A helical minibinder against a Vibrio cofactor biosynthesis protein

The surface covered by the binder is formed by helices and an adjoining loop of a dinitrogenase iron-molybdenum cofactor biosynthesis protein from Vibrio. It mixes small and aliphatic residues with glutamines and a lysine. All structures here are predicted, and every statement about binding comes from computation on them rather than from measurement.

Target sequence: MIIAFTTASSTLNGELDPKFGRAPGFLIYDTDQQSIQYLNNDLNSASAQGAGIQAAQDVIAAGVQYLVTGSCGPKATLVLKSAGVKIFNSDSVTLKACLELLNSGKLIEA

Starting binder, 82 residues: SLKRKIPNALRLIEILKRAGHSSEEIADLLLDSIEFLYYRYKQAQKDYESGKISEEEAKEKLERIRKYIEFIKEQREKILAQ

In silico complex, binder last:
């Protein structure tokens, strides 16, 4: 599984950032390879209109299948779902805790 | 892909069409992309004014962004004409 988390952290010990389009970046975790890639979102973290759509396109281009975030705006959600990305909402806990909740089916799909 | 340098706008249009979205919905999302590119244009101008980039670097970056805005506007017009 290729999972993206909204976060400022390059490790699973960091915390989930609450907002998709304004997040500092994305930790992309490959569960099969147990590998981490970090995508920076600095230019997209501003409150500019269209930042969420740009962030969605970046996540899609990275081959992400699952997105875990606190909340995702309606236009970004539309784009991500149209590309087949599954979106899960979680409270601000560690990414490791988010991953355990996702694997046990305890996260709410948006 | 036919064009490895194709802007993200063409990918977005393809995704939204395959998901069954209307031309009007797709055109609205492209407008948001245009607004974000205007934001990036302003940030590049600020970088030049603050001395973070040279005049030549700024001209090149601003021209690239302007061309992307024009391209997306053209794609939006084509979609609305369908």
């Amino acid at each position: 599984m290729i999972i993206a988390f909204t976060t400022a952290s390059s490790t699973l010990n960091g915390e989930l950032d609450p907002k998709f389009g304004r997040a500092p970046g994305f930790l992309i975790y490959d569960t099969d390879q147990q590998s981490i890639q970090y995508l920076n979102n600095d230019l997209n973290s501003a409150s500019a209109q269209g930042a969420g759509i740009q962030a969605a396109q970046d996540v899609i281009a990275a081959g992400v299948q699952y997105l875990v975030t606190g909340s995702c705006g309606p236009k970004a959600t539309l784009v991500l779902k149209s590309a087949g990305v599954k979106i899960f909402n979680s409270d601000s806990v560690t990414l490791k805790a988010c991953l355990e909740l996702l694997n046990s089916g305890k996260l709410i799909e948006a | 892909s036919l064009k490895r340098k194709i802007p993200n706008a063409l990918r977005l249009i393809e995704i939204l069409k395959r998901a069954g979205h209307s031309s009007e919905e797709i055109a609205d999302l492209l407008l948001d992309s245009i607004e974000f590119l205007y934001y990036r244009y302003k940030q590049a101008q600020k970088d030049y004014e603050s001395g973070k980039i040279s005049e030549e670097e700024a001209k090149e970056k601003l021209e690239r962004i302007r061309k992307y805005i024009e391209f997306i506007k053209e794609q939006r017009e084509k979609i609305l004409a369908q």

Initially, the binder's first helix places L12 against target Q57 and V79, and I15 against target S82 and A83. On its second helix, D28 and D32 form salt bridges with target K75, while F36 covers target L43, A48, G50, A51 and Q54. Each variant is made from, and compared with, the best design so far, called the baseline.

With L12Q and F36T, predicted binding is much weaker. The model finds no reliable placement for the binder, so new contacts cannot be assigned. Both mutations replace hydrophobic interface residues with more polar ones, probably undermining both helices' packing, though their effects cannot be separated.

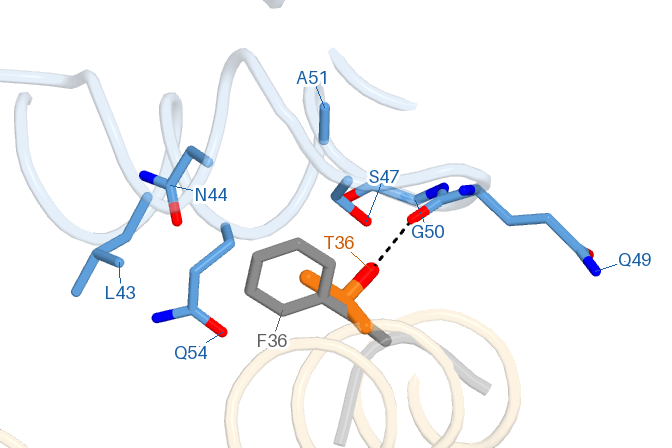
F36T, with the old side chain gray, the new one orange, and target residues including L43, G50, A51 and Q54 blue. Only one of the repeated predictions is pictured each time, with dashes for its possible hydrogen bonds; the text goes by what most predictions agree on, which may be fewer bonds.

A9Q is predicted to be tolerated, leaving the baseline unchanged. Alanine on the first helix only grazes target Q57, whereas the longer glutamine forms a hydrogen bond with it. That bond may merely replace the ones both amides would make with water.

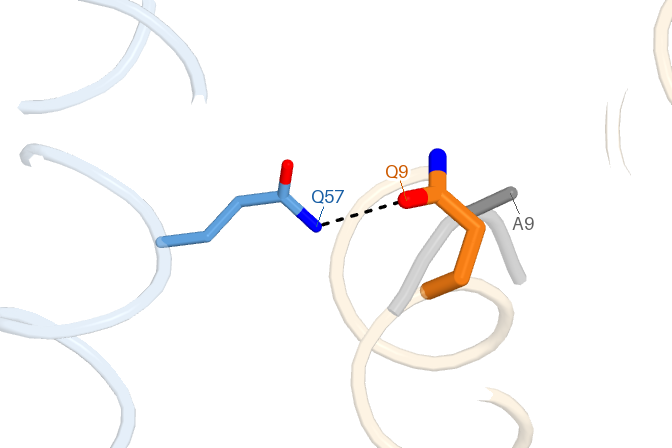
A9Q beside target Q57.

The pair N8L and L16Y is expected to reduce affinity greatly. On the first helix, L8 meets target A61, and Y16 touches target V79 and hydrogen-bonds to Q57, where the original residues made little contact. However, binder L12 loses target V79, binder L29 loses target I53, and the D28 salt bridge breaks. The new contacts may come at the expense of a better existing fit.

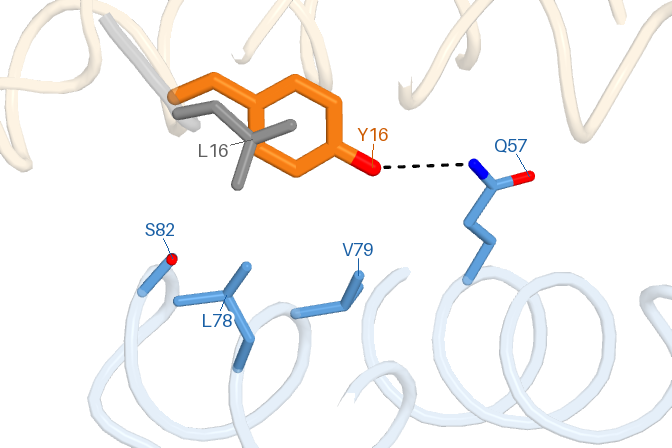
L16Y among target Q57, L78, V79 and S82.

A variant carrying D32A and F36Y is less likely to bind, by the model. Alanine gives up the aspartate's salt bridge to target K75 and its packing against I53. Tyrosine still covers target G50, A51 and Q54, but no longer L43 or A48. The lost charge pair is a plausible cause, although this variant does not isolate it.

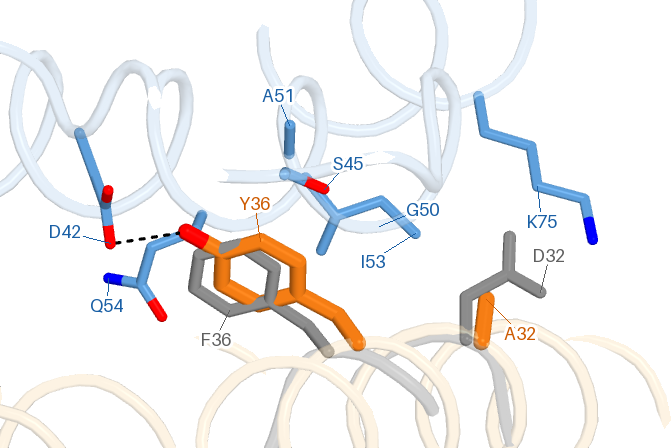
F36Y and D32A with target G50, A51, I53, Q54 and K75.

I15F is predicted to be severely damaging. Isoleucine lies against target S82 and A83, but phenylalanine meets K81 and S82, and the binder shifts. Binder A19 loses its packing against target S82, H21 its hydrogen bond to that serine, and L12 its contact with target Q57. The ring appears too bulky for the isoleucine's site.

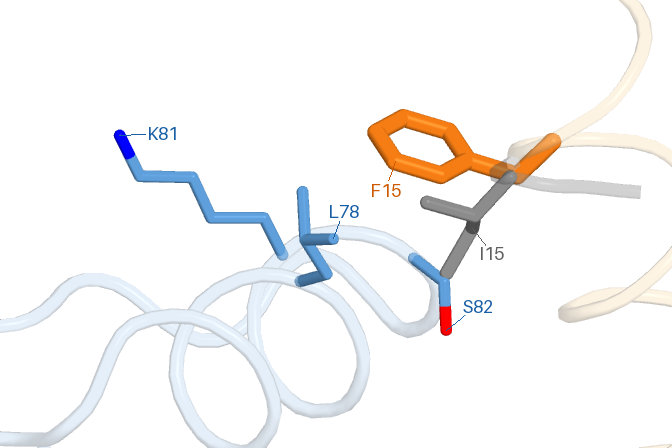
I15F near target L78, K81 and S82, with the old binder laid onto the new pose.

S33D leaves predicted binding about the same and is not retained. The second-helix serine lies at the edge of contact with target I53 and Q57, and aspartate gains a hydrogen bond to Q57. As at binder position 9, a polar partner for this glutamine brings no evident benefit.

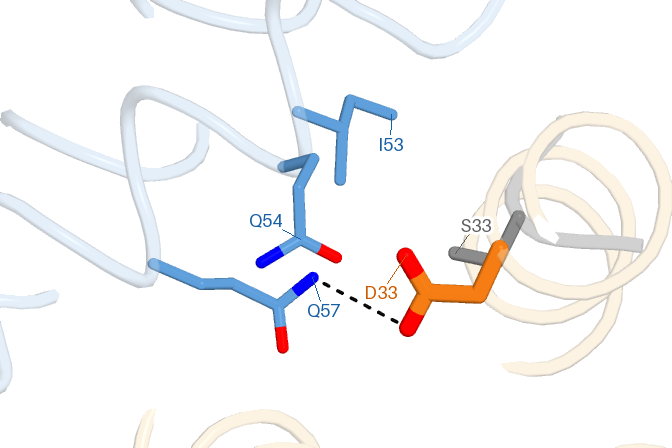
S33D with target I53, Q54 and Q57.

L37H is expected to enhance affinity and enters the baseline. Leucine at this second-helix position has no persistent target contact, while histidine hydrogen-bonds to target Q54. Nearby, binder E35 gains contact with target Q49, and binder Y39 trades target A48 for S47. The polar ring probably helps by bringing an unused position into the interface.

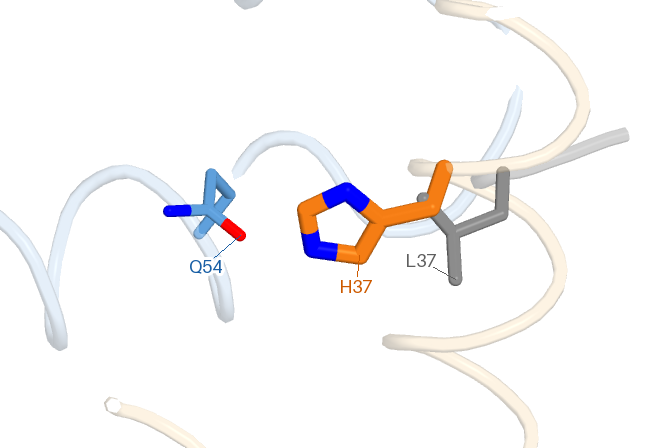
L37H beside target Q54.

The model treats Y39M as tolerated, and the baseline keeps its tyrosine. That second-helix side chain rests against target L43, A46 and S47, whereas methionine makes no lasting contact. Binder R40 also loses target L43. These contacts therefore seem to contribute little.

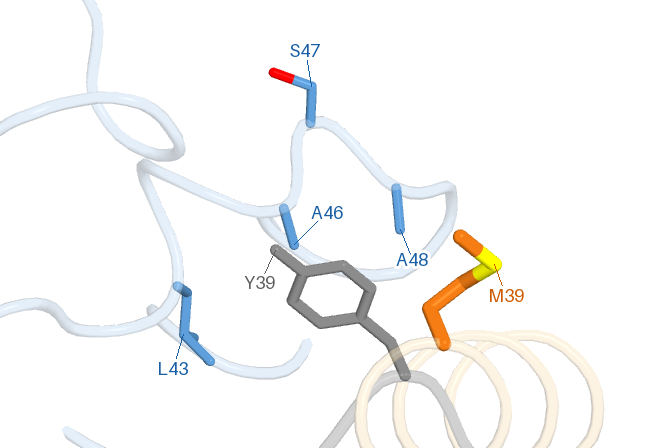
Y39M near target L43, A46, S47 and A48.

Predicted binding is weaker with L12V and I15T. The shorter valine retains target Q57 but not V79, and threonine retains target S82 and A83 but not I60. New contacts elsewhere, including a hydrogen bond from binder Y68 to target Q57, do not compensate. Reduced hydrophobic reach from the first helix is a reasonable explanation, with neither mutation singled out.

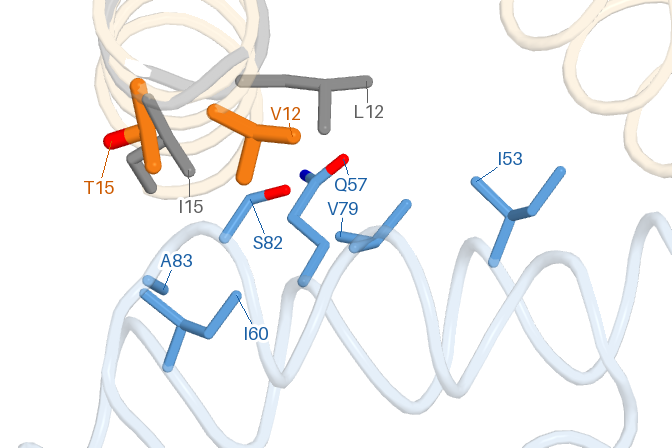
I15T and L12V with target Q57, I60, V79, S82 and A83.

Together, K5Q and H21I are predicted to be advantageous, and both are carried forward. On the first helix, Q5 just brushes target Q57, where lysine had no stable contact. In the following loop, I21 keeps histidine's contact with target L78 but lacks its hydrogen bond to S82. An aliphatic partner may suit that leucine better. Still, the contacts explain the gain poorly, since others disappear, including the salt bridge from binder D28 to target K75.

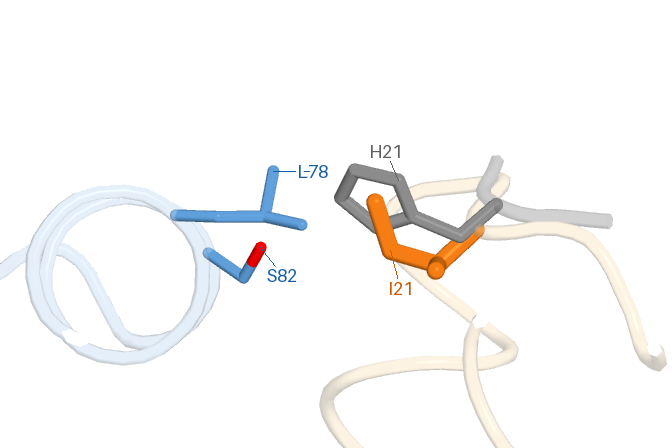
H21I beside target L78 and S82.

E25N with F36L produces no appreciable change in expected affinity, and neither is kept. On the second helix, N25 loses the glutamate's contact with target L78. L36 covers target G50, A51 and Q54 as phenylalanine does, and adds L43. The binder's D28 salt bridge returns while its H37 hydrogen bond goes. In this combination, at least, position 36 does not seem to require an aromatic ring.

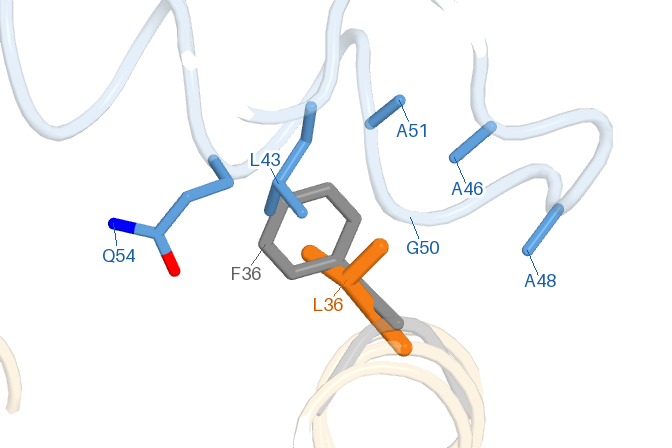
F36L among target L43, G50, A51 and Q54.

Combining L12Y and R40L makes the design less likely to bind, by the model. Y12 keeps the leucine's contact with target Q57 and adds V79. L40 only skims target L43, replacing an arginine with no consistent contact in this baseline. Binder H37 loses its bond to target Q54, but that also happens in the preceding, neutral variant, so the contacts leave the decline unexplained.

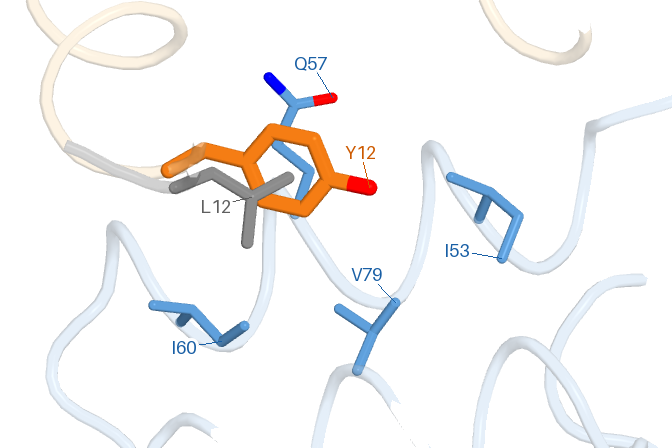
L12Y with target I53, Q57, I60 and V79.

With S33M and F36Y, predicted binding is stronger, and both join the baseline. Methionine reaches target I53, giving it a hydrophobic partner that serine does not provide. Y36 preserves the ring's contacts with target G50, A51 and Q54, adds S45, and forms a backbone-to-backbone hydrogen bond with Q49. Binder D32 also bonds to target Q49. Since F36Y earlier accompanied a decline alongside D32A, either its value depends on its neighbours or the partner mutations drive the outcomes.

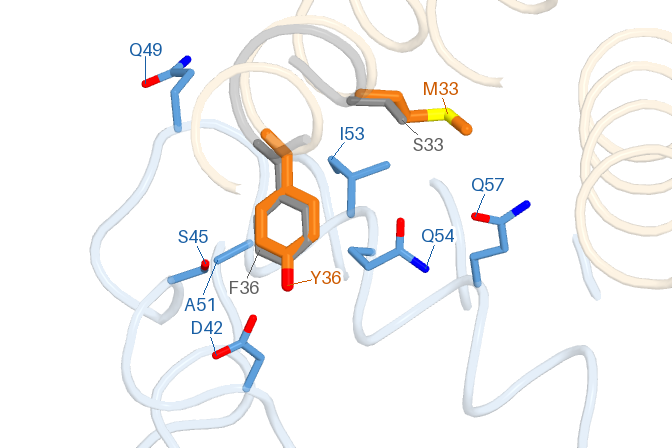
F36Y and S33M with target S45, Q49, A51, I53 and Q54.

Q43F is predicted to be neutral and is not adopted. Far along the second helix, phenylalanine settles against target N44, which glutamine scarcely reaches. A hydrophobic ring probably gains little from a polar residue at the rim of the interface.

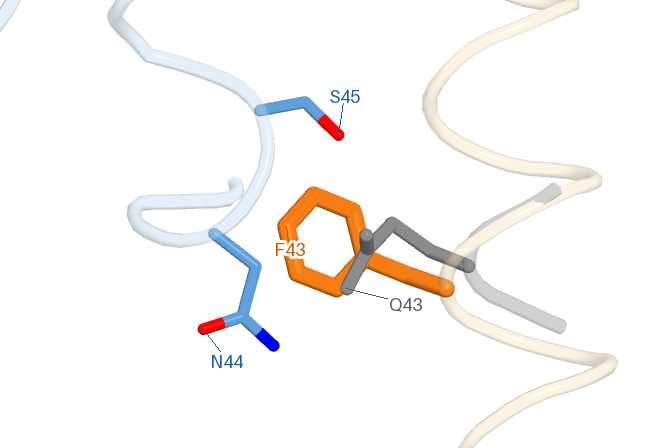
Q43F beside target N44 and S45.

The mutations R40P and Y68F are expected to reduce affinity. In the current baseline, binder R40 forms a salt bridge with target D42, which proline cannot make. Proline may also distort the second helix, consistent with binder Y36 losing target S45. On the third helix, F68 loses the tyrosine's marginal contact with target Q57. The proline is the likelier cause, but it is not tested alone.

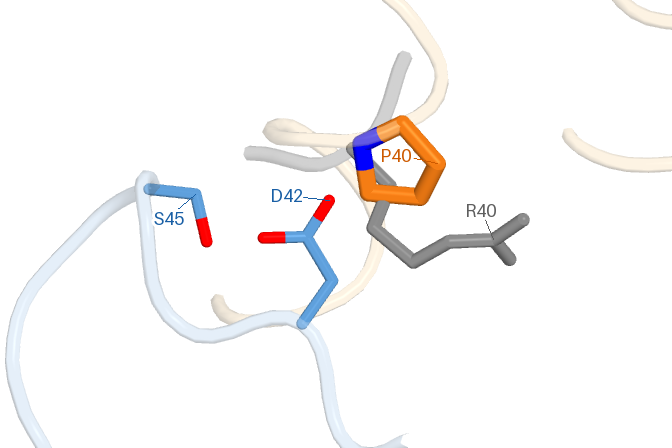
R40P near target D42 and S45.

D32N weakens predicted binding. Aspartate forms a salt bridge with target K75 and a hydrogen bond with Q49, whereas asparagine keeps neither and lies against target I53. Because the side chains are similar in size, this single mutation points to the negative charge as important, in agreement with the variant containing D32A.

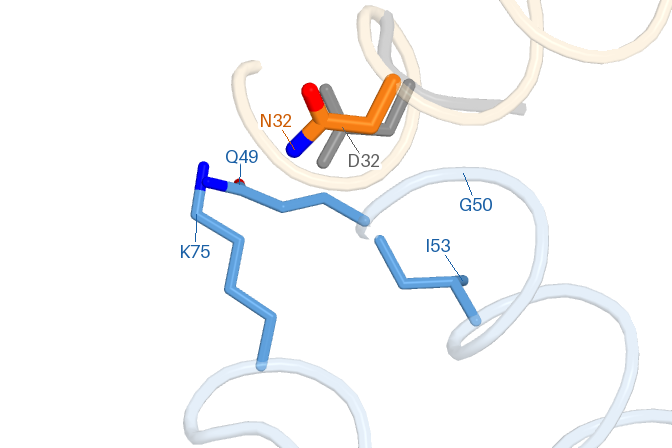
D32N among target Q49, G50, I53 and K75.

The best design overall carries K5Q, H21I, S33M, F36Y and L37H. Its predicted binding is much stronger than that of the starting binder, and its interface is modelled with confidence.

Final binder: SLKRQIPNALRLIEILKRAGISSEEIADLLLDMIEYHYYRYKQAQKDYESGKISEEEAKEKLERIRKYIEFIKEQREKILAQ

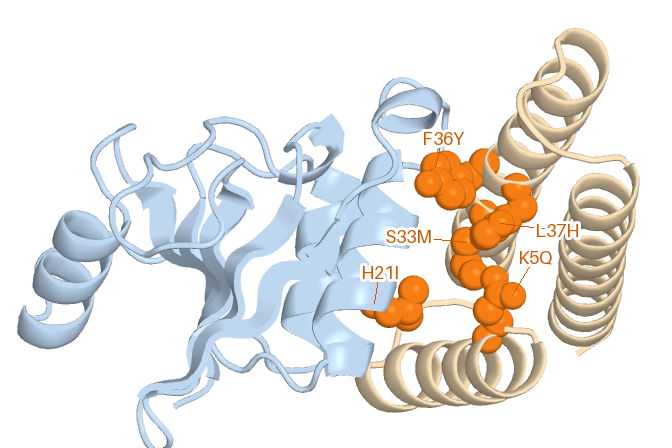
The final complex, with the target pale blue, the binder pale orange, and side chains that differ from the start as orange spheres.

For this target, the predictions favor aliphatic side chains on the binder's first helix and adjoining loop: L12 against target Q57, I15 against S82 and A83, L16 against V79, and I21 against L78. On the second helix they favor hydrophobic L29 and M33 over target I53, and a large, mostly nonpolar residue at position 36 over target G50, A51 and Q54. Tyrosine fills that place in the best design, although its contribution, like those of Q5, I21 and M33, is seen only in combination. The clearest polar preferences are a negative charge at binder position 32, facing target K75, and a histidine at 37 that hydrogen-bonds to target Q54.

The predictions argue against phenylalanine at binder position 15 and against neutralizing D32. Less directly, paired mutations caution against smaller, polar or aromatic replacements at 12, threonine at 15 or 36, tyrosine at 16, and proline within the second helix. Extra hydrogen bonds to target Q57 and added packing against target N44 bring no predicted advantage.